Target, an oxt-like xylosyltransferase from Mytilus (possibly a single domain of it): MNPDVSPTAAVSCLIKTCQNGNCVNDSCQCTPNYAGDYCQKAYSLSGCYWNDLPVELIIPLITPQICVDACIKGSYEYAGLRIGYRCKCGTNISDPFQAAMSACDVDCNGDSAYKCGGAQAMSIYHIV

Starting nanobody (VHH): QVQLVESGGGLVQPGGSLRLSCAASGSRFRLNYMGWYRQAPGEQRESVASMYPFGLTTYADSVKGRFTISRDNAKNTVALQMNSLKPEDTAVYYCHAVFKDDDEADDYWGQGTQVTVSS

Computed backbone of the complex, before any changes:
């Protein structure tokens, strides 16, 4: 027997209220520098760092927004991007070791309009 | 080794629905990527729906609101519910997974399942 009862449908724009964005096609379209399912979190680029973050995620078509959204879902306060496809999450940057922004010069695989760290340095975003 | 087996394709009339399923064997999928691509004859393979870690999902603009990706980590499966199907959705649909192994990401593809939307 194959139960045909689907899980509850995604929250419709008729009832979904986005904090810093607009609901389109049952998802929030966030204004710049906001993220999360309801655009409830602000985020900003903290800089380019030689530091690492402890939790790595594989996101083949990465953008800063997708990495930030993933780290928010994991309950992390920092999202870092490296080598154009690596997303890392963490709760803090221990002993920050900042790099020049030119060290974070690799385009994001998901959107070349953005930089996603460098070969060795990480573009790190702070999520509030 | 990881093997991906798709099922659920077929012929359907415009406006109809299909549910694709992809079962993965061999690996745990937490913190890994699974998703669906499609390829029509003479076209490049395109991403349709993606399931990222922690339950984050993304969709191609052409399918938003009509397709829903879901994942069952206990069964190592990912599914694609396709509603309000259109003739332009006709393609071979491929399950795609990327697993991290020893600091390298290895990608795996299923054999594909045909979806045909025709009156």
């Amino acid at each position: 027997m194959n139960p045909d009862v689907s899980p509850t449908a995604a929250v419709s724009c008729l009832i979904k209220t986005c904090q810093n964005g607009n609901c389109v096609n049952d998802s929030c379209q966030c204004t710049p520098n906001y993220a999360g399912d309801y655009c409830q979190k602000a985020y900003s680029l903290s800089g380019c760092y030689w530091n690492d973050l402890p939790v790595e995620l594989i996101i083949p078509l990465i953008t800063p927004q997708i990495c930030v959204d993933a780290c928010i879902k994991g309950s992390y306060e920092y999202a870092g991007l490296r080598i154009g496809y690596r997303c890392k999450c963490g709760t803090n940057i221990s002993d920050p070791f900042q790099a020049a922004m030119s060290a974070c010069d690799v385009d994001c695989n998901g959107d070349s309009a953005y930089k996603c760290g460098g070969a060795q340095a990480m573009s790190i975003y702070h999520i509030v | 080794q990881v093997q991906l087996v798709e099922s659920g394709g077929g012929l359907v009339q415009p406006g109809g629905s299909l549910r694709l399923s992809c079962a993965a064997s061999g690996s745990r999928f937490r913190l890994n990527y699974m998703g669906w691509y499609r390829q029509a004859p003479g076209e490049q393979r395109e991403s349709v729906a993606s399931m990222y870690p922690f339950g984050l999902t993304t969709y191609a603009d052409s399918v938003k609101g009509r397709f829903t990706i879901s994942r069952d980590n206990a069964k190592n499966t990912v599914a694609l519910q396709m509603n309000s199907l259109k003739p332009e959705d006709t393609a071979v649909y491929y399950c795609h997974a990327v697993f991290k192994d020893d600091d390298e990401a290895d990608d795996y593809w299923g054999q594909g399942t045909q979806v045909t939307v025709s009156s």

The site combines a helical face (target I66, D69, A70, K73, G74), strands (V55 to I59, R82, Y85, R86, C89) and loop residues (N25, P60, Y76). Initially, the binder's CDR2 lies across the helix and target L57 and I59, CDR1 touches P60, and CDR3 meets E56, I58 and R86. Numbering is sequential along each chain and follows no antibody scheme.

All structures and binding outcomes here are computed predictions, not measurements. Each mutant is built on and compared with the reference, the best design so far.

## Mutant 1: L56F, A105D

Binder L56 in CDR2 rests on target I66, D69, A70 and K73, while A105 in CDR3 has no steady partner. With both substitutions, predicted affinity rises, and the mutant becomes the reference.

F56 covers the same helical patch. D105 lies against target I58, hydrogen bonds to Y85 and forms a salt bridge with R86. The pose shifts, letting binder N32 hydrogen bond to the backbone of target E56 and I58. The added polar contacts and broader ring could both contribute.

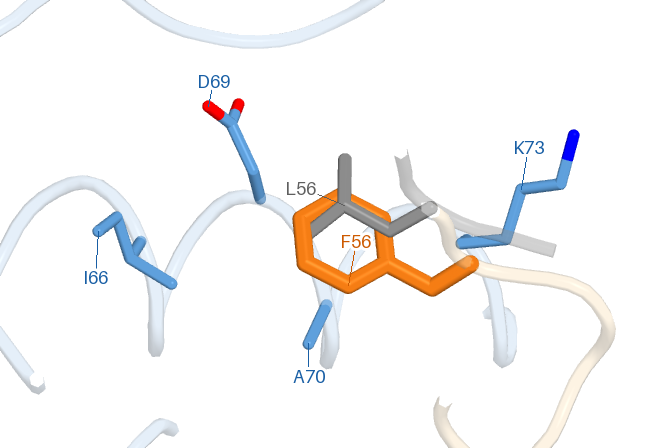
L56F beside target I66, D69, A70 and K73, with the old side chain gray, the new one orange and target residues blue. Only one of the repeated predictions is pictured each time, with dashes for its possible hydrogen bonds; the text follows the consensus of the predictions, so the two can differ.

## Mutant 2: F54W, D105N

Binder F54 sits among target V55, L57, K73, G74 and Y76, and D105 engages I58, Y85 and R86. The mutant scores far below the reference and is dropped.

The complex cannot be modelled with confidence. Tryptophan may be too large for the pocket, and asparagine cannot form the salt bridge.

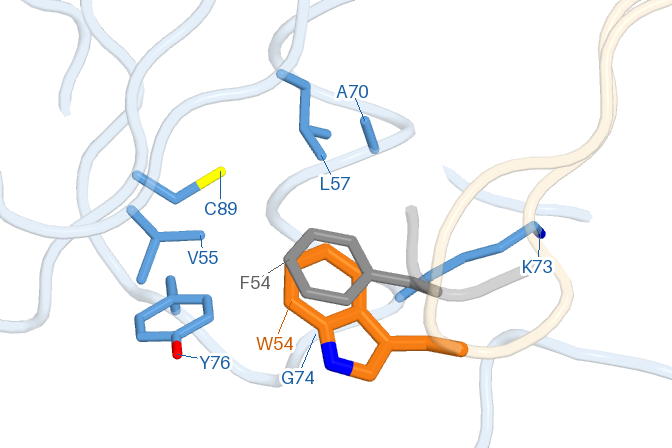
F54W with target V55, L57, A70, K73, G74, Y76 and C89.

## Mutant 3: Y52I, P53D

In CDR2, Y52 touches target I59 and P53 touches L57. The pair brings a large predicted loss, so the reference stands.

No reliable pose emerges. Placing a carboxylate against leucine is plausibly costly, though removing the tyrosine ring may also matter.

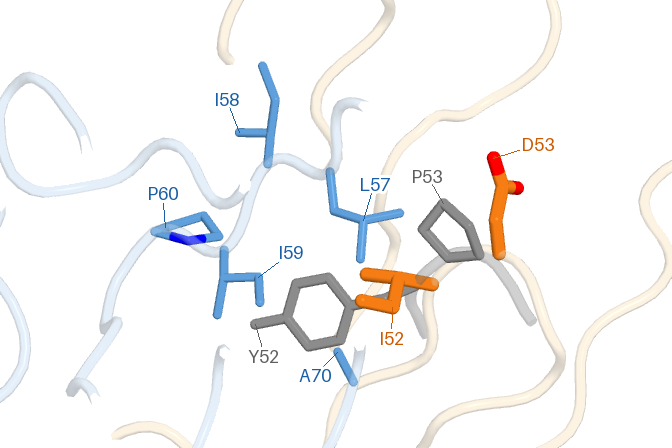
Y52I and P53D with target L57, I58, I59, P60 and A70.

## Mutant 4: G55D, F99I

Binder G55 only grazes target K73, and F99 in CDR3 makes no lasting contact. The mutant is superior by the score, and both substitutions carry forward.

D55 still just brushes K73 and I99 stays clear of the target, so the contacts do not explain the result.

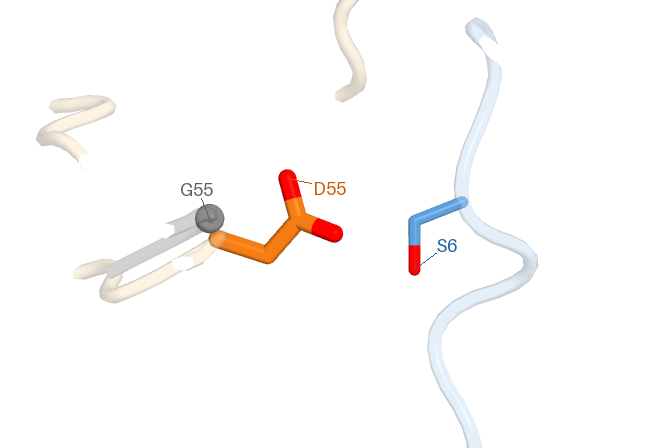
G55D with target S6.

## Mutant 5: F56L, D103N, D105N

Binder F56 covers the helix, D103 currently has no steady partner, and D105 engages target I58, Y85 and R86. Predicted affinity falls, and the reference is kept.

L56 no longer reaches target I66, and N105 retains only I58. Binder N32 also loses its backbone hydrogen bonds. This largely undoes the first mutant's contacts, supporting the ring and acid together without separating them.

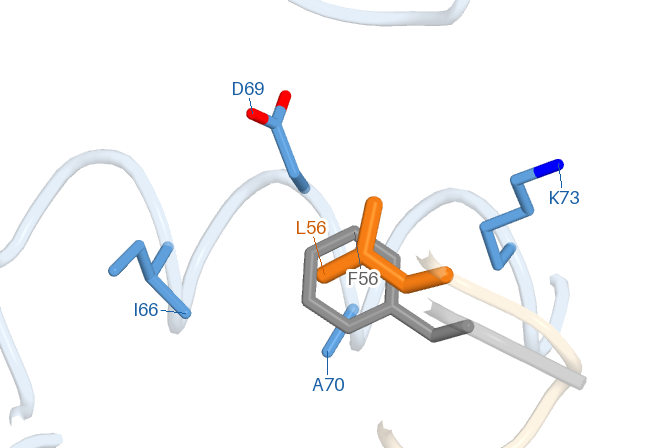
F56L with target I66, D69, A70 and K73.

## Mutant 6: R28T, Y33S, T58L, K100L

Binder R28 and T58 have no steady contacts, Y33 lies on target P60, and K100 forms a salt bridge with E56. The set is predicted to be beneficial and becomes the reference.

In a shifted pose, binder L58 meets target I66 and L100 meets target I58, while T28 and S33 lack stable partners. The new hydrophobic packing may outweigh the losses, which include the E56 salt bridge and D105's hydrogen bond to Y85.

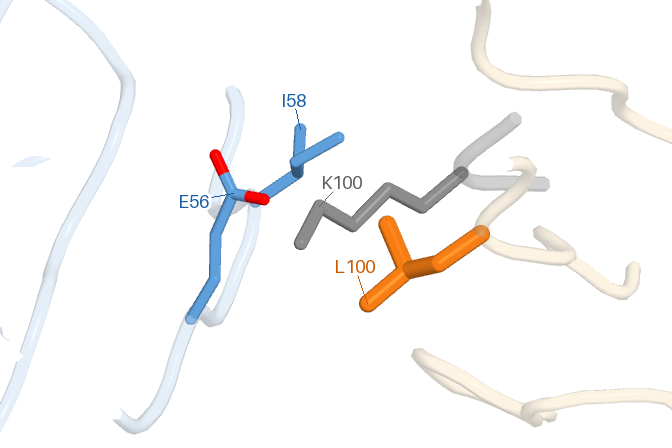
K100L with target E56 and I58.

## Mutant 7: Y52D, L58I, L100R

Binder Y52, L58 and L100 touch target I59, I66 and I58, respectively. Predicted affinity falls steeply, and none of the substitutions is kept.

The pose is too uncertain to interpret. Two of the three put charges where side chains meet isoleucines, a likely penalty.

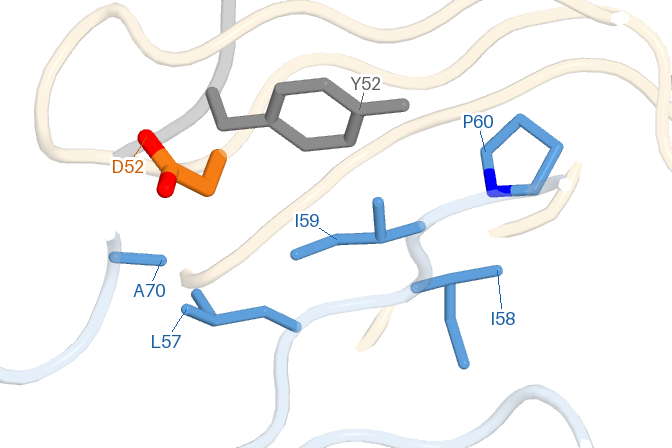
Y52D with target L57, I58, I59, P60 and A70.

## Mutant 8: P53T, F54Y, D105N

Binder P53 lies on target L57, F54 fills its pocket, and D105 pairs with R86. This mutant is far inferior by the score and is set aside.

T53 hardly reaches target L57, Y54 loses V55 and L57, and N105 lacks the salt bridge. Binder F56 also leaves K73. Nonpolar packing and charge pairing weaken together, so either could be responsible.

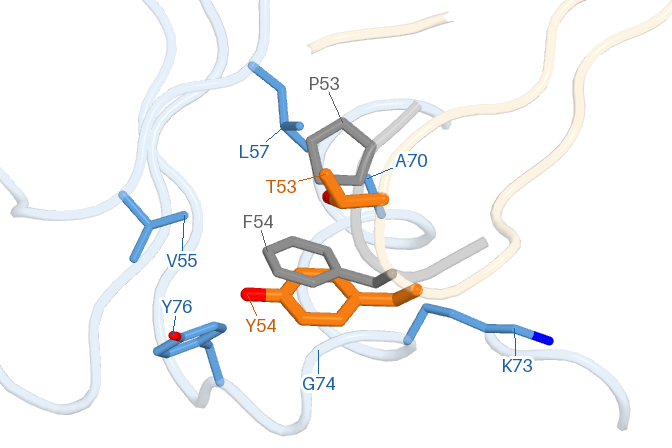
F54Y and P53T with target V55, L57, A70, K73, G74 and Y76.

## Mutant 9: Y52S, D105E

Binder Y52 rests on target I59, and D105 contacts I58 and R86. The result is a large predicted loss, leaving the reference unchanged.

The pose moves, and S52 trades its packing for a hydrogen bond to the target I58 backbone. E105 keeps the R86 salt bridge but leaves I58. Despite new contacts elsewhere, preserving the charge is apparently not enough to offset these changes.

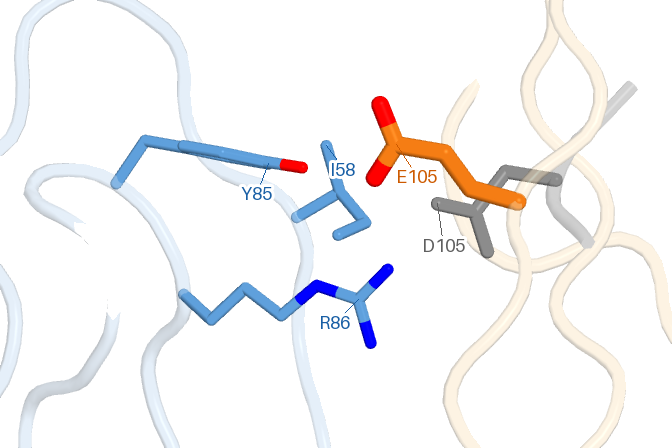
D105E with target I58, Y85 and R86.

## Mutant 10: F54Y, L100T, D105P

Binder F54 occupies the pocket beside target L57, L100 and D105 both touch I58, and D105 also pairs with R86. The combination is predicted to be strongly deleterious and is discarded.

Y54 gains a hydrogen bond to target Y76 but again loses L57. T100 and P105 stay on I58, with the salt bridge gone. Both F54Y mutants also remove D105, so the hydroxyl's own cost is unknown.

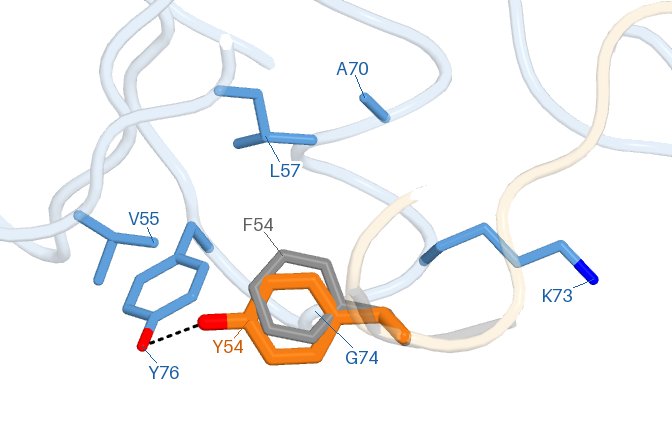
F54Y with target V55, L57, A70, K73, G74 and Y76.

## Mutant 11: P53F, D106Y, D107H

Binder P53 touches target L57, whereas D106 and D107 in CDR3 have no steady contacts. The mutant scores above the reference and replaces it.

F53 stays on L57, perhaps burying more of it, and Y106 and H107 remain outside the interface. Binder N32 regains its bond to the E56 backbone and V98 returns to I58, although D103 now sits near the like-charged E56. No single substitution can be credited.

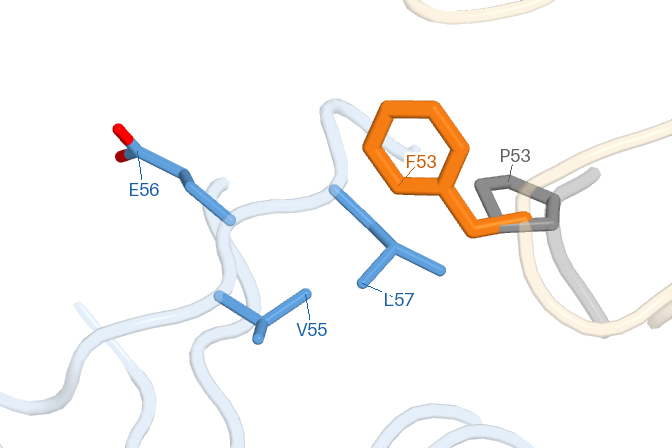
P53F with target V55, E56 and L57.

## Mutant 12: V98L, L100W

Binder V98 and L100 both lie on target I58, and L100 also touches E56. Predicted affinity falls sharply, so the reference stays.

Both larger residues still meet I58, and W100 reaches R86. However, binder N32 loses its bond to E56, and D103 loses a salt bridge it makes with R82 in the reference. The extra bulk may displace these neighbors.

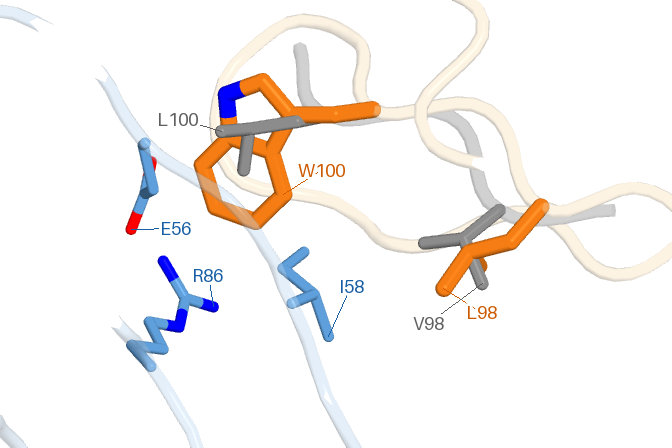
L100W and V98L with target E56, I58 and R86.

## Mutant 13: D55S, F56Y

Binder D55 skims target K73, and F56 covers I66, D69, A70 and K73. The mutant is inferior by the score and is not adopted.

The contacts are essentially unchanged and offer no explanation. Losing an acid near lysine, or adding a hydroxyl over the helix, might be responsible.

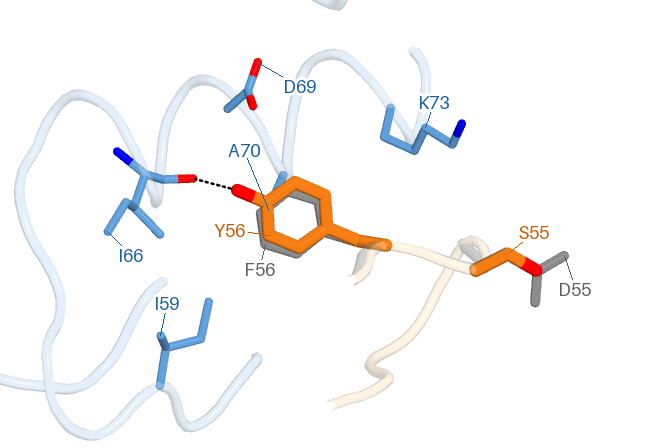
F56Y and D55S with target I59, I66, D69, A70 and K73.

## Mutant 14: Y52F, D55V, D103G

Binder Y52 now touches target L57 and I59, and D55 grazes K73. D103, near E56, forms salt bridges with R82 and R86 and a backbone hydrogen bond to R86. A large predicted loss follows, and the reference holds.

No dependable pose is found. Glycine may loosen CDR3 and valine may strain the CDR2 turn, so the tyrosine's hydroxyl cannot be singled out.

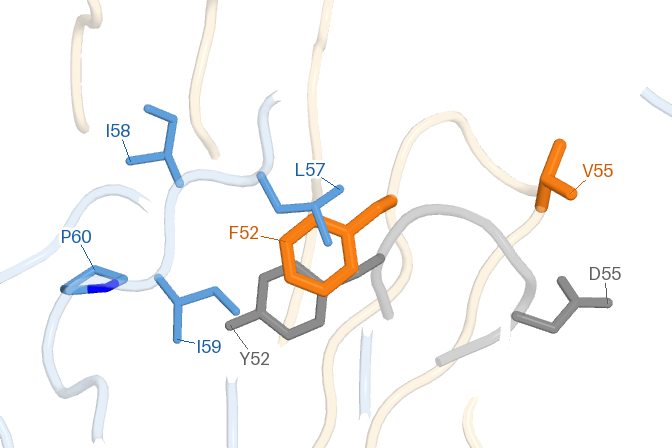
Y52F and D55V with target L57, I58, I59 and P60.

## Mutant 15: Y52H, D103H

Binder Y52 rests on target L57 and I59, and D103 bridges R82 and R86. The pair is predicted to be about neutral, and the reference is retained.

H52 only brushes target L57, I58 and I59. H103 keeps the backbone hydrogen bond to R86, losing both the salt bridges and the repulsion from E56, which may roughly cancel. Neither original side chain appears indispensable.

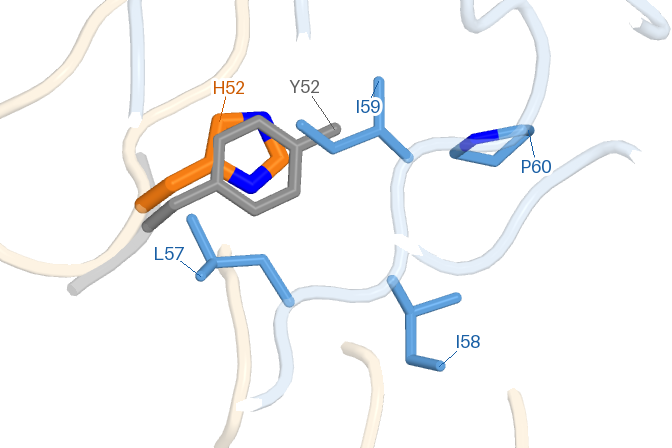
Y52H with target L57, I58, I59 and P60.

## Final design

Mutant 11 is the best overall, scoring far above the start with a confidently modelled interface. It carries R28T, Y33S, P53F, G55D, L56F, T58L, F99I, K100L, A105D, D106Y and D107H.

Final sequence: QVQLVESGGGLVQPGGSLRLSCAASGSTFRLNSMGWYRQAPGEQRESVASMYFFDFTLYADSVKGRFTISRDNAKNTVALQMNSLKPEDTAVYYCHAVILDDDEDYHYWGQGTQVTVSS

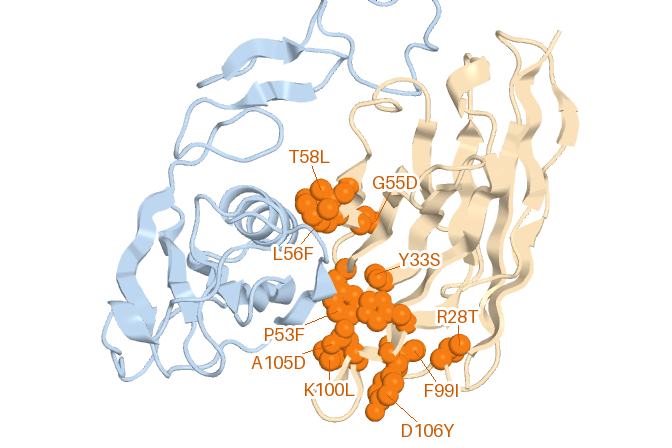
The final complex, with the target pale blue, the binder pale orange and side chains that differ from the start as orange spheres.

## What the target wants

The predictions favor a hydrophobic, largely aromatic CDR2: F53 on target L57, F54 between the strand and helix, F56 across the helix, and L58 on I66. Position 52 suits tyrosine, with histidine tolerated alongside D103H. Aspartate at 55 is favored, for unclear reasons.

Along the target strand, they favor binder N32 bonding to the E56 and I58 backbone, with moderately sized aliphatic residues at 98 and 100 on target I58. Aspartate at 105 pairs with target Y85 and R86, and every mutant replacing it scores lower. At 103, the backbone bond to R86 may matter more than the charge.

The changes to avoid are polar residues at 53, larger rings at 54, small or charged residues at 52, extra bulk at 98 and 100, and loss of D105. Every mutant combines substitutions, so these single-position preferences remain inferences.